# A Helical Arginine and Its Acidic Neighbours: Remodelling an Antibody Fv on SdhE

The most distinctive residue of this site is an arginine on a target helix, held in the starting design by a glutamate from the antibody's heavy chain. Acidic side chains lie close by, so the surface offers both signs of charge within a short span. The target is the FAD assembly factor SdhE from Acetobacteraceae. The binder is an antibody Fv, whose heavy and light variable domains are called HC and LC here. Every structure and every outcome below was computed by a model; none was measured in a laboratory.

Target sequence: MPPVTIPDEAPGDAETLPPRQRRMLFRALHRGTKECDLMLGGFVRRNIADFSGPELAELERILEMPDVDLTDWLSGRRPVPEEARGPLLDRIISAAGEPGSGMPDEIR

Starting design: VH: EVKLVESGGGLVQPGGSRKLSCAASGFTVFKNHMAWVRQAPGKGPEWVAFIIAESTETYYADTVTGRFTISRENAKNTLYLEMSSLRSEDTAMYYCARARGSFKGGLYLDYWGQGTSVTVSS VL: DVVMTQTPLSLPVSLGDQASISCRSSQSLSDDDTKNVLHWYLQKPGQSPKLLIYKVSNRFSGVPDRFSGSGSGTDFTLKISRVEAEDLGVYFCSQSKGHRYTFGGGTKLEIK

A model of the two together, with the target as the first chain:
């Protein structure tokens, strides 16, 4: 299957990422569901070059979470349990709820 | 097609206020770093403010800090510049621009609007 | 702040000439922590600036290959191999080191 296209993506700094960040971006973009790839993968691609050390550490934890949980949290179908919360996950969820979040209307 | 259209300029007296708008189409404002840049007659551009993609972070030039506020309204895909305590040296054409690159790795302005003129004069 | 100094201020040319515009920064833009943050813009009369070259030498989409950028450290150059009428206008360099951004004062490319 062809990879999901991420609209509005800037060229540039993603291509020059350090190896750790490149691997994390790859994992974020290849979750295996269209919803998760667009919401999580899209956010990570657009922002990873500017993530702080603590944000990268939280991203590693997020990448270990199940796709079903992430998709439900990002879409608002289920609340995020307290033990999963963090500043980065909260930011990703907030971004997914904004108009033009990158999730096509037909998927929602 | 990327398009940026500024509005809200005009003549204003010293000490006055103005709110500029930048309507964007062809991309999502919230997903991009965005800037305001101004250009006084006969001079080079001067960066005024940035707002960071998918974030609440904002940055201002020293010449405007405390007087200007950059913001966006994501439902309208619109960027704003609120200007207060205006001075004659704020007289310029004001451009909204989309920034590419990364904040840490350097930003460059790939698309600019046509500009809106602000003249601060008695 | 990083000061950007452009020379010349005005560059009269004939169509078909090669043109070379210099931009000098008050601080190095090629250090390990701040690399390649020098950009070039063209402002044609009555228009807003448009991006030409980003990160020293990368041509933006639609920019003809007669434009080239080079340089390192504090010294940067934009070259136009054969000037065409559409190239006339004011050229600005800029730097984006950190969150403080500055532009040069401009170089006007005009017909002799």
């Amino acid at each position: 299957m062809p990879p999901v296209t991420i609209p509005d993506e800037a060229p540039g700094d993603a291509e020059t990422l350090p190896p750790r960040q490149r691997r994390m971006l790859f994992r974020a973009l290849h979750r295996g569901t269209k919803e998760c790839d667009l919401m999580l993968g899209g956010f990570v691609r657009r922002n990873i070059a500017d993530f702080s050390g603590p944000e990268l550490a939280e991203l590693e934890r997020i990448l270990e979470m199940p796709d079903v949980d992430l998709t439900d949290w990002l879409s608002g179908r289920r609340p995020v349990p307290e033990e999963a919360r963090g500043p980065l996950l909260d930011r990703i969820i907030s971004a997914a709820g904004e108009p033009g979040s990158g999730m096509p209307d037909e998927i929602r | 097609e990327v398009k940026l259209v500024e509005s809200g300029g005009g003549l204003v007296q010293p000490g006055g206020s103005r709110k500029l708008s930048c309507a964007a189409s062809g991309f999502t404002v919230f997903k991009n770093h965005m800037a305001w840049v101004r250009q006084a007659p006969g001079k080079g551009p001067e960066w005024v403010a940035f707002i960071i993609a998918e974030s609440t972070e904002t940055y201002y030039a020293d010449t405007v800090t405390g007087r200007f506020t950059i913001s966006r309204e994501n439902a309208k895909n619109t960027l704003y510049l609120e200007m207060s305590s205006l001075r004659s040296e704020d007289t310029a054409m004001y451009y909204c621009a989309r920034a590419r690159g990364s904040f840490k790795g350097g930003l460059y302005l790939d698309y600019w609007g046509q500009g809106t003129s602000v003249t601060v004069s008695s | 702040d990083v000061v950007m100094t452009q020379t010349p201020l005005s560059l009269p040319v004939s169509l078909g000439d090669q043109a070379s515009i210099s931009c000098r920064s008050s601080q190095s833009l090629s250090d390990d922590d701040t690399k390649n943050v020098l950009h070039w813009y063209l402002q044609k009369p009555g228009q807003s600036p448009k991006l030409l070259i980003y990160k020293v030498s990368n041509r933006f989409s639609g920019v003809p290959d007669r434009f080239s950028g080079s340089g390192s450290g504090t010294d940067f150059t934009l070259k136009i191999s054969r000037v065409e009428a559409e190239d006339l206008g004011v050229y600005f360099c800029s730097q984006s080191k950190g969150h403080r951004y500055t532009f040069g004062g401009g170089t006007k490319l005009e017909i002799k």

Binder residues are numbered sequentially along each chain. The arginine is target Arg46. HC Glu54, in CDR-H2, formed a salt bridge with it, lay against target Phe43, hydrogen-bonded to target Asn47 and used its own backbone to reach target Arg91. In CDR-H1, HC Thr28 hydrogen-bonded to target Asp8, HC Phe30 rested on target Ala95 and Glu98, and HC Lys31 bonded to the backbone of target Ser101. In CDR-H3, the backbones of HC Phe103 and Lys104 met target Asp50. LC Lys55 made a salt bridge with target Asp13. This design was the first baseline, and each variant was compared with the best design up to that point.

## HC p.Ala53Lys with HC p.Ser102Asp

Here is the takeaway for p.Ala53Lys and p.Ser102Asp, both in HC: predicted binding deteriorated, and the baseline was kept. Ala53, in CDR-H2, had only grazed target Asn47 and Arg91. Ser102, in CDR-H3, had lightly met target Asp13, Ala49 and Asp50. The model gave no reliable structure for the variant, so its new contacts are unknown. One possible reason is charge, since lysine was brought towards an arginine and aspartate towards two aspartates.

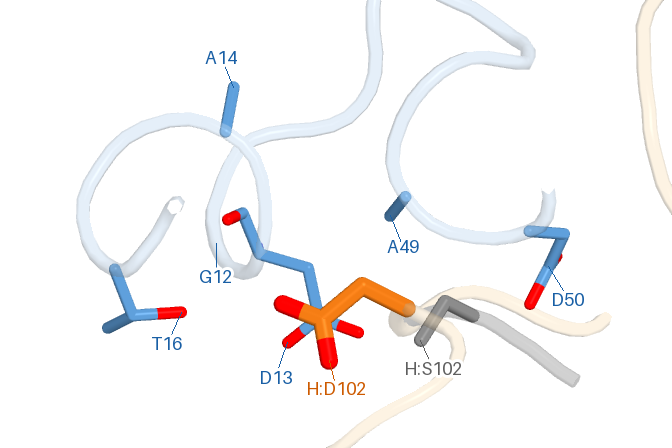
HC p.Ser102Asp laid onto the earlier design's pose, with the old side chain in gray, the new one in orange, and target residues including Asp13, Ala49 and Asp50 in blue. In every panel, a dashed line is a polar contact in that particular model; the discussion ignores those that don't recur across predictions.

## HC p.Glu54Gly with HC p.Ser102Val

When p.Glu54Gly and p.Ser102Val were applied to HC, contact with the target was predicted to weaken, and the baseline stayed in place. Glu54 had supplied the salt bridge to target Arg46 and the hydrogen bond to target Asn47. Glycine has no side chain with which to replace either, which probably contributed. Ser102 had touched its neighbours only lightly, and the share owed to valine there cannot be separated. No dependable pose was available for the variant.

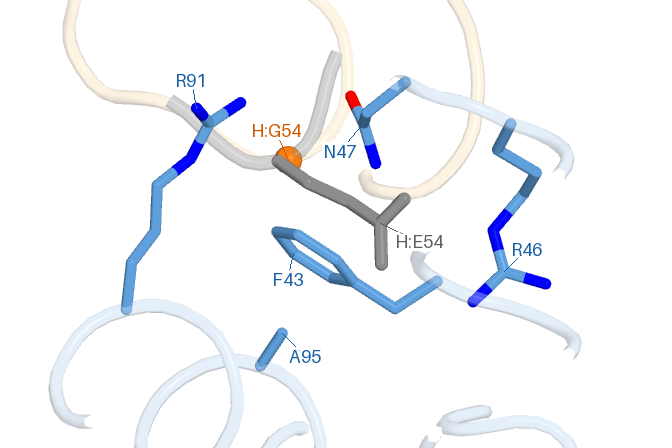
HC p.Glu54Gly laid onto the earlier design's pose, near target Phe43, Arg46, Asn47, Arg91 and Ala95.

## HC p.Asn32Thr with HC p.Gly101Phe

There was reason to expect that p.Asn32Thr and p.Gly101Phe, both in HC, made binding to the target weaker, and neither was carried forward. Asn32, in CDR-H1, had made slight contact with target Asp8, and Gly101, in CDR-H3, had done the same with target Asp13. The variant's structure was too uncertain to read. Phenylalanine is far bulkier than glycine, so crowding in CDR-H3 is a plausible cause, though the threonine may also have mattered.

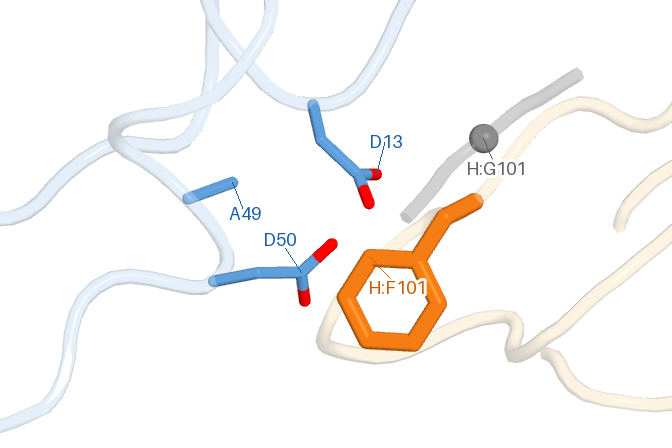
HC p.Gly101Phe laid onto the earlier design's pose, beside target Asp13, Ala49 and Asp50.

## HC p.Glu54Gln with HC p.Ser55Arg

The takeaway for p.Glu54Gln and p.Ser55Arg, neighbours in CDR-H2 of HC, was a predicted loss of binding. The baseline was unchanged. Glutamine is close to glutamate in size and can still hydrogen-bond, but it is uncharged and cannot keep the salt bridge to target Arg46. Ser55 had lightly touched target Arg91, where a second arginine would bring like charge. Either change might account for the result, and the model offered no trustworthy pose to decide between them.

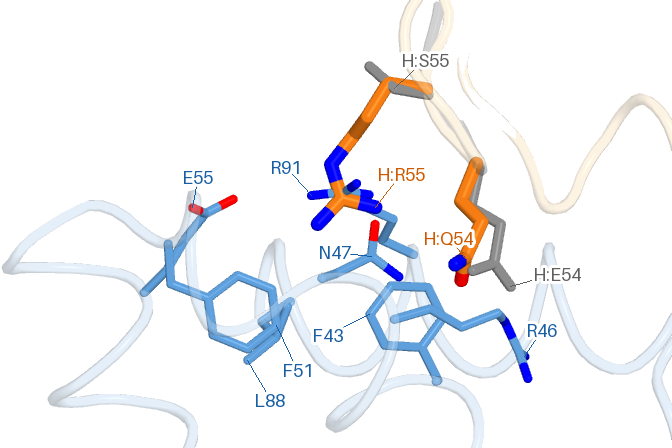
HC p.Glu54Gln and p.Ser55Arg laid onto the earlier design's pose, with target Arg46, Asn47, Glu55 and Arg91 among the residues drawn.

## HC p.Gly26Ser with HC p.Ser102Arg

With p.Gly26Ser and p.Ser102Arg applied to HC, contact with the target was expected to weaken, so the baseline remained. Gly26, in CDR-H1, had no lasting contact with the target. Ser102 sat near target Asp13 and Asp50, where an arginine might have seemed welcome on charge alone. The old contacts do not explain the loss, and the variant's own pose was too unsure to supply an answer.

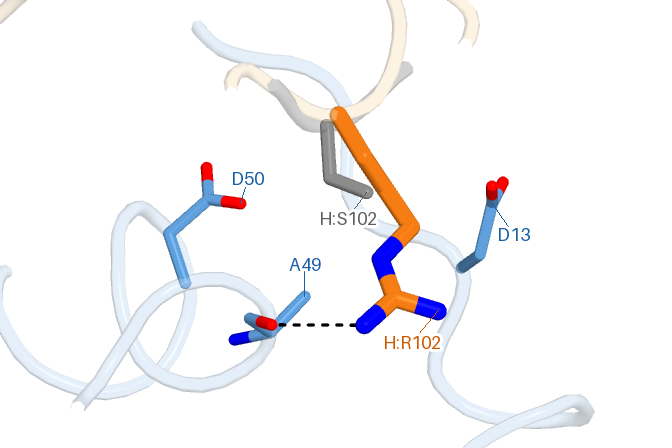
HC p.Ser102Arg near target Asp13, Ala49 and Asp50.

## HC p.Lys31Glu with HC p.Ser102Val

There was reason to expect weaker binding from p.Lys31Glu and p.Ser102Val, both in HC, and the baseline was retained. Lys31, in CDR-H1, had lain against target Arg46 and Ser101, and its side chain had hydrogen-bonded to the backbone of Ser101. Glutamate would remove the like charge near Arg46, yet that apparent benefit did not rescue the pair. Losing the lysine's hydrogen bond is one possible reason, but no reliable variant structure existed to test it, and valine at 102 was a second suspect.

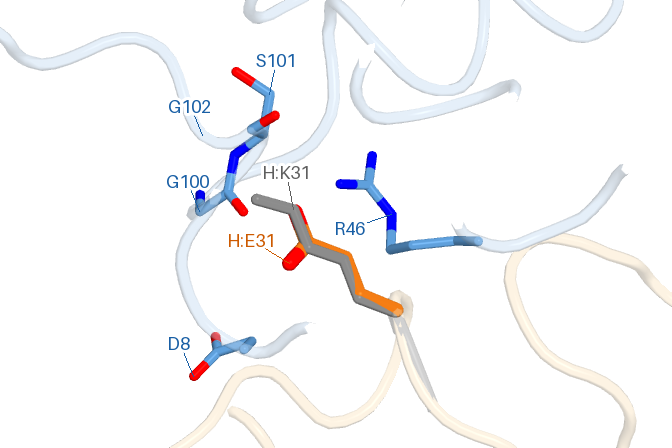
HC p.Lys31Glu laid onto the earlier design's pose, near target Asp8, Arg46, Gly100, Ser101 and Gly102.

## HC p.Thr28Lys with HC p.Phe30Tyr

For p.Thr28Lys and p.Phe30Tyr, both in CDR-H1 of HC, the takeaway was that predicted binding deteriorated. Neither entered the baseline. Thr28 had bonded to target Asp8 through both its side chain and its backbone, and had also rested on target Gly100. Phe30 had covered target Ala95 and Glu98. Tyrosine keeps the aromatic ring and lysine could in principle attract Asp8, so simple chemistry does not account for the loss. The variant's placement was not predicted with confidence.

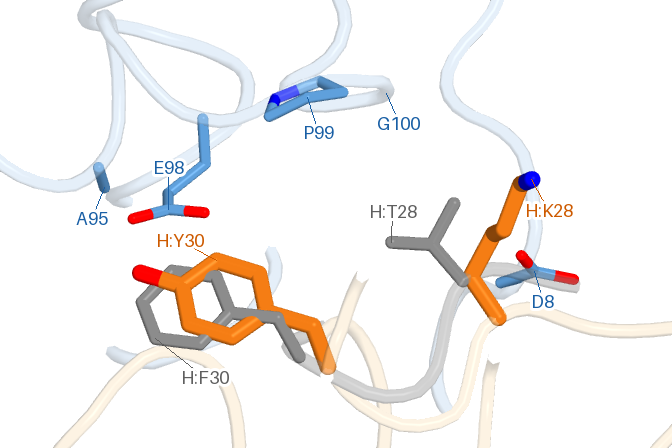
HC p.Thr28Lys and p.Phe30Tyr near target Asp8, Ala95, Glu98, Pro99 and Gly100.

## HC p.Phe30Ile with HC p.Gly101Asn

When p.Phe30Ile and p.Gly101Asn were applied to HC, contact with the target was predicted to weaken, and the baseline held. Isoleucine is greasy like phenylalanine but lacks the flat aromatic ring that had lain on target Ala95 and Glu98, which may be part of the explanation. Gly101 had only skimmed target Asp13, and asparagine added bulk there. With no dependable pose, the two effects cannot be told apart.

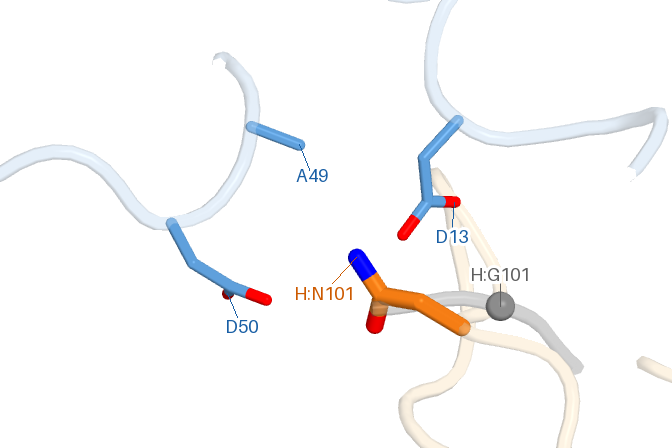
HC p.Gly101Asn laid onto the earlier design's pose, beside target Asp13, Ala49 and Asp50.

## HC p.Glu54Ser with HC p.Ser55Pro

There was reason to expect that p.Glu54Ser and p.Ser55Pro, adjacent in CDR-H2 of HC, made binding weaker. The baseline was not altered. Serine is polar but short and uncharged, so it could not maintain the salt bridge that Glu54 had made with target Arg46; this is the likeliest inference from the contacts. Proline, replacing a serine that had brushed target Arg91, may also have disturbed the loop. The variant's structure was too uncertain to show which mattered more.

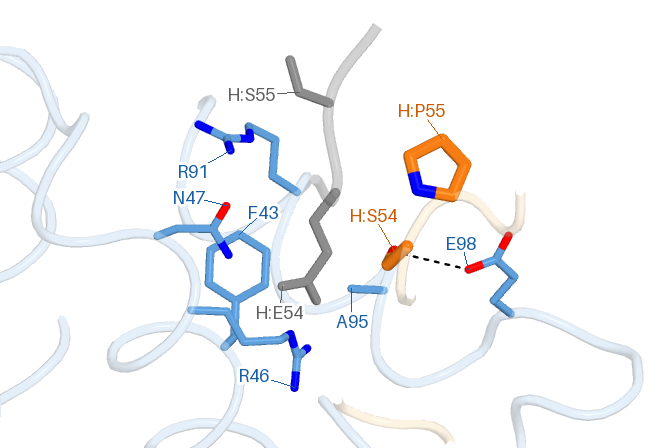
HC p.Glu54Ser and p.Ser55Pro near target Phe43, Arg46, Asn47, Arg91, Ala95 and Glu98.

## HC p.Thr28Leu with HC p.Lys31Glu

The takeaway for p.Thr28Leu and p.Lys31Glu, both in CDR-H1 of HC, was weaker predicted binding, and the baseline was kept. Leucine cannot form the side-chain hydrogen bond that Thr28 had given target Asp8. Glutamate replaced the lysine that had reached the backbone of target Ser101. Loss of polar contact is therefore a reasonable inference, but the two changes were made together and the model did not settle on a pose.

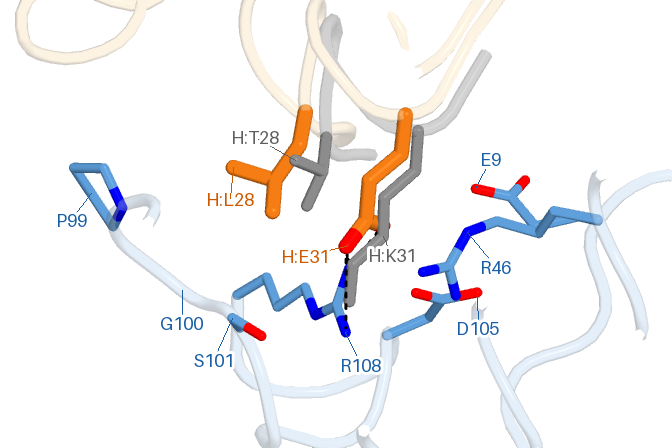
HC p.Thr28Leu and p.Lys31Glu, with target Arg46, Pro99, Gly100 and Ser101 among the residues drawn.

## HC p.Lys31Thr with HC p.Gly101Ala

With p.Lys31Thr and p.Gly101Ala applied to HC, contact with the target was predicted to weaken, and the baseline went forward unchanged. Threonine is shorter than lysine and may not reach the backbone of target Ser101 as Lys31 had. At 101, alanine was the smallest possible addition to a glycine that had only lightly met target Asp13. The lost reach at 31 is a tentative explanation, since the variant had no trustworthy structure.

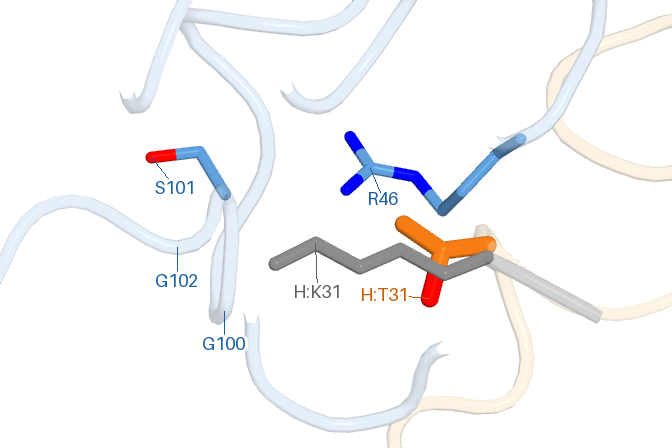
HC p.Lys31Thr laid onto the earlier design's pose, near target Arg46, Gly100, Ser101 and Gly102.

## HC p.Phe30Ile with HC p.Lys104Arg

There was reason to expect that p.Phe30Ile and p.Lys104Arg, both in HC, made binding weaker, so the baseline stayed. Lys104, in CDR-H3, had lain against target Asp50, bonded to it through its backbone, and sent its side chain to the backbone of target Phe51. Arginine keeps the positive charge, so charge at 104 does not explain the loss. The missing aromatic ring at 30 may have contributed, but the pose was too uncertain to confirm it.

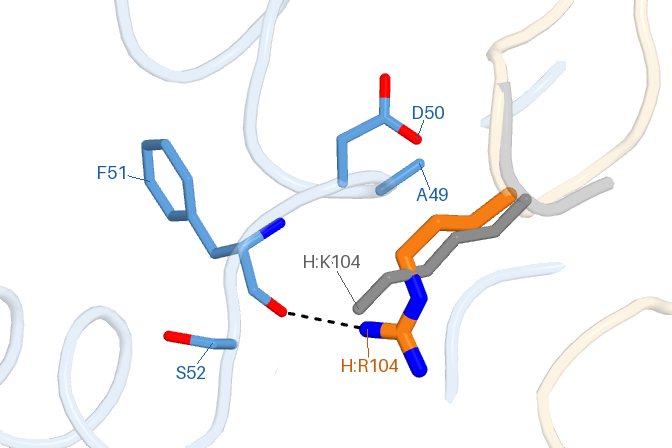
HC p.Lys104Arg near target Ala49, Asp50, Phe51 and Ser52.

## HC p.Ser55Asp with HC p.Gly105Glu

The takeaway for p.Ser55Asp in CDR-H2 and p.Gly105Glu in CDR-H3, both in HC, was that predicted binding deteriorated. The baseline was again retained. Ser55 had lightly touched target Arg91, to which an aspartate should be attractive by charge. Gly105 had made no lasting contact. Nothing in these contacts accounts for the loss, and without a reliable pose the cause stayed open.

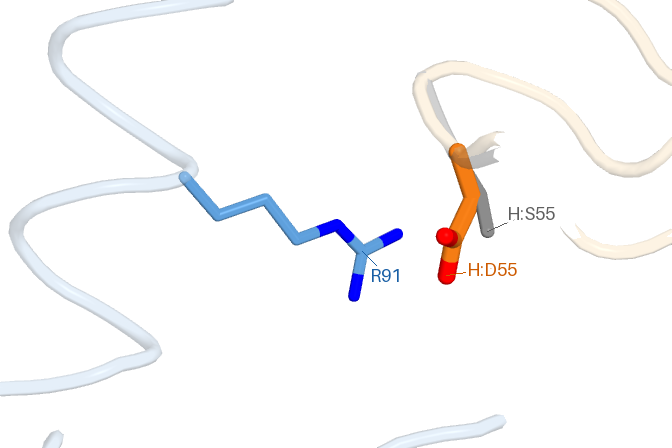
HC p.Ser55Asp laid onto the earlier design's pose, beside target Arg91.

## HC p.Ile52Arg with HC p.Phe103Asn

When p.Ile52Arg in CDR-H2 and p.Phe103Asn in CDR-H3 were applied to HC, contact with the target was predicted to strengthen by a large margin, and this variant became the new baseline. Ile52 had made no lasting contact. Arg52 formed salt bridges with target Asp50 and Glu55, and its side chain also bonded to the backbone of Asp50. It lay against target Arg91 despite their like charges. Phe103 had bonded to Asp50 through its backbone, whereas Asn103 made only slight contact.

The pose also shifted. HC His33 now rested on Asp50, Ser55 lay against Arg91, and the backbone of Ala53 bonded to Arg91. In exchange, Thr28 lost its bond to target Asp8, Glu54 no longer lay against target Arg46, and the backbone of Lys104 let go of Asp50. Opposite charges around Arg52 offer a plausible reason for the gain, but the pair was never separated.

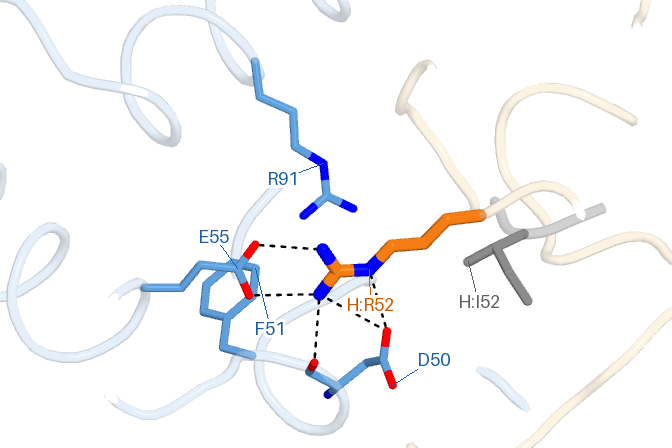
HC p.Ile52Arg near target Asp50, Phe51, Glu55 and Arg91.

## HC p.Arg100Lys with HC p.Lys104Gly

There was reason to expect that p.Arg100Lys and p.Lys104Gly, both in CDR-H3 of HC, made binding stronger. The predicted gain was plain, and the variant replaced the baseline. The changed residues themselves explain little. Arg100 had skimmed target Ala10, Pro11 and Gly12, and Lys100 made no lasting contact. Lys104 had already lost its hold after the earlier shift, and Gly104 only grazed target Ala49.

The differences lay elsewhere. With another shift in pose, HC Thr28 regained its hydrogen bond to target Asp8, and LC His99, in CDR-L3, came to rest on target Asp50. These contacts may underlie the gain, although how the two changes brought them about is not clear.

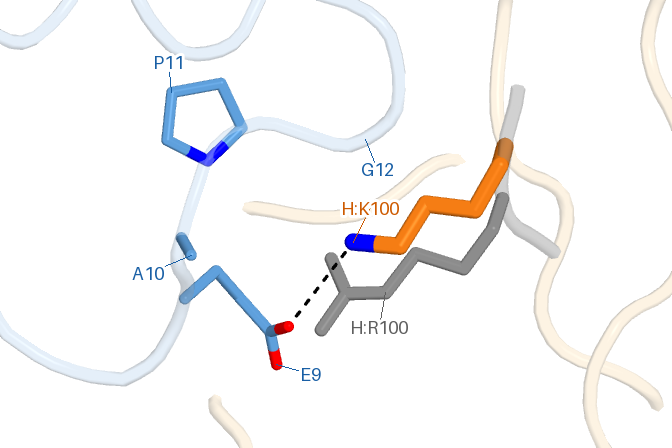
HC p.Arg100Lys near target Glu9, Ala10, Pro11 and Gly12.

## The Final Design

The overall best was the last baseline, carrying p.Ile52Arg, p.Phe103Asn, p.Arg100Lys and p.Lys104Gly in HC. Its predicted binding was far stronger than that of the starting design, and confidence in its modelled interface was moderate.

Final design: VH: EVKLVESGGGLVQPGGSRKLSCAASGFTVFKNHMAWVRQAPGKGPEWVAFIRAESTETYYADTVTGRFTISRENAKNTLYLEMSSLRSEDTAMYYCARAKGSNGGGLYLDYWGQGTSVTVSS VL: DVVMTQTPLSLPVSLGDQASISCRSSQSLSDDDTKNVLHWYLQKPGQSPKLLIYKVSNRFSGVPDRFSGSGSGTDFTLKISRVEAEDLGVYFCSQSKGHRYTFGGGTKLEIK

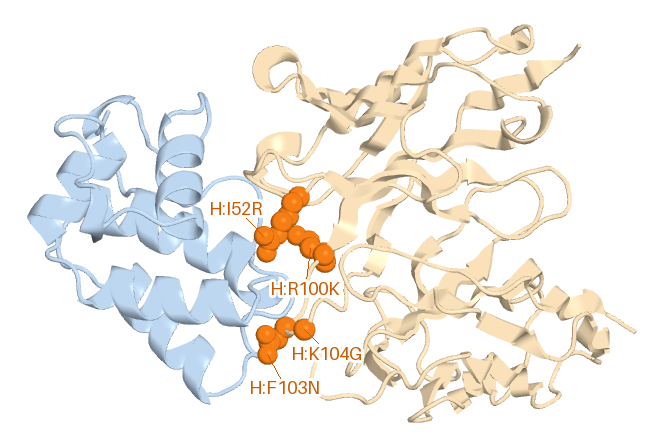
The whole final complex, with the target in pale blue, the binder in pale orange, and the side chains that differ from the start as orange spheres.

## What This Target Wants from a Binder

The predictions favored a binder that answered both signs of charge. At HC 54, they favored glutamate facing target Arg46: glycine, glutamine and serine all lacked its negative charge, and every variant carrying one of them fared worse, though always with a second change. At HC 52, arginine suited the acidic pair Asp50 and Glu55, with the caveat that it arrived together with Asn103.

CDR-H1 was best left as it was. Threonine at 28 served target Asp8, phenylalanine at 30 covered Ala95 and Glu98, and lysine at 31 reached the backbone near Ser101. No substitute tried at these positions was predicted to help, but none was tested alone. LC Lys55, paired with target Asp13, and LC His99, beside Asp50, completed the final interface and were never varied.

In CDR-H3, the predictions favored small residues at 101 and 102, where every replacement was larger and every such variant fared worse. Position 104 depended on its setting: arginine accompanied a loss in the original pose, while glycine accompanied a gain after the pose had moved. At HC 55, arginine, proline and aspartate all came with losses, so serine remained the safer choice. The main things to avoid were removing the charge at 54, adding bulk at 101 or 102, and assuming that a matching charge is enough by itself, as the aspartate at 55 and the arginine at 102 both showed.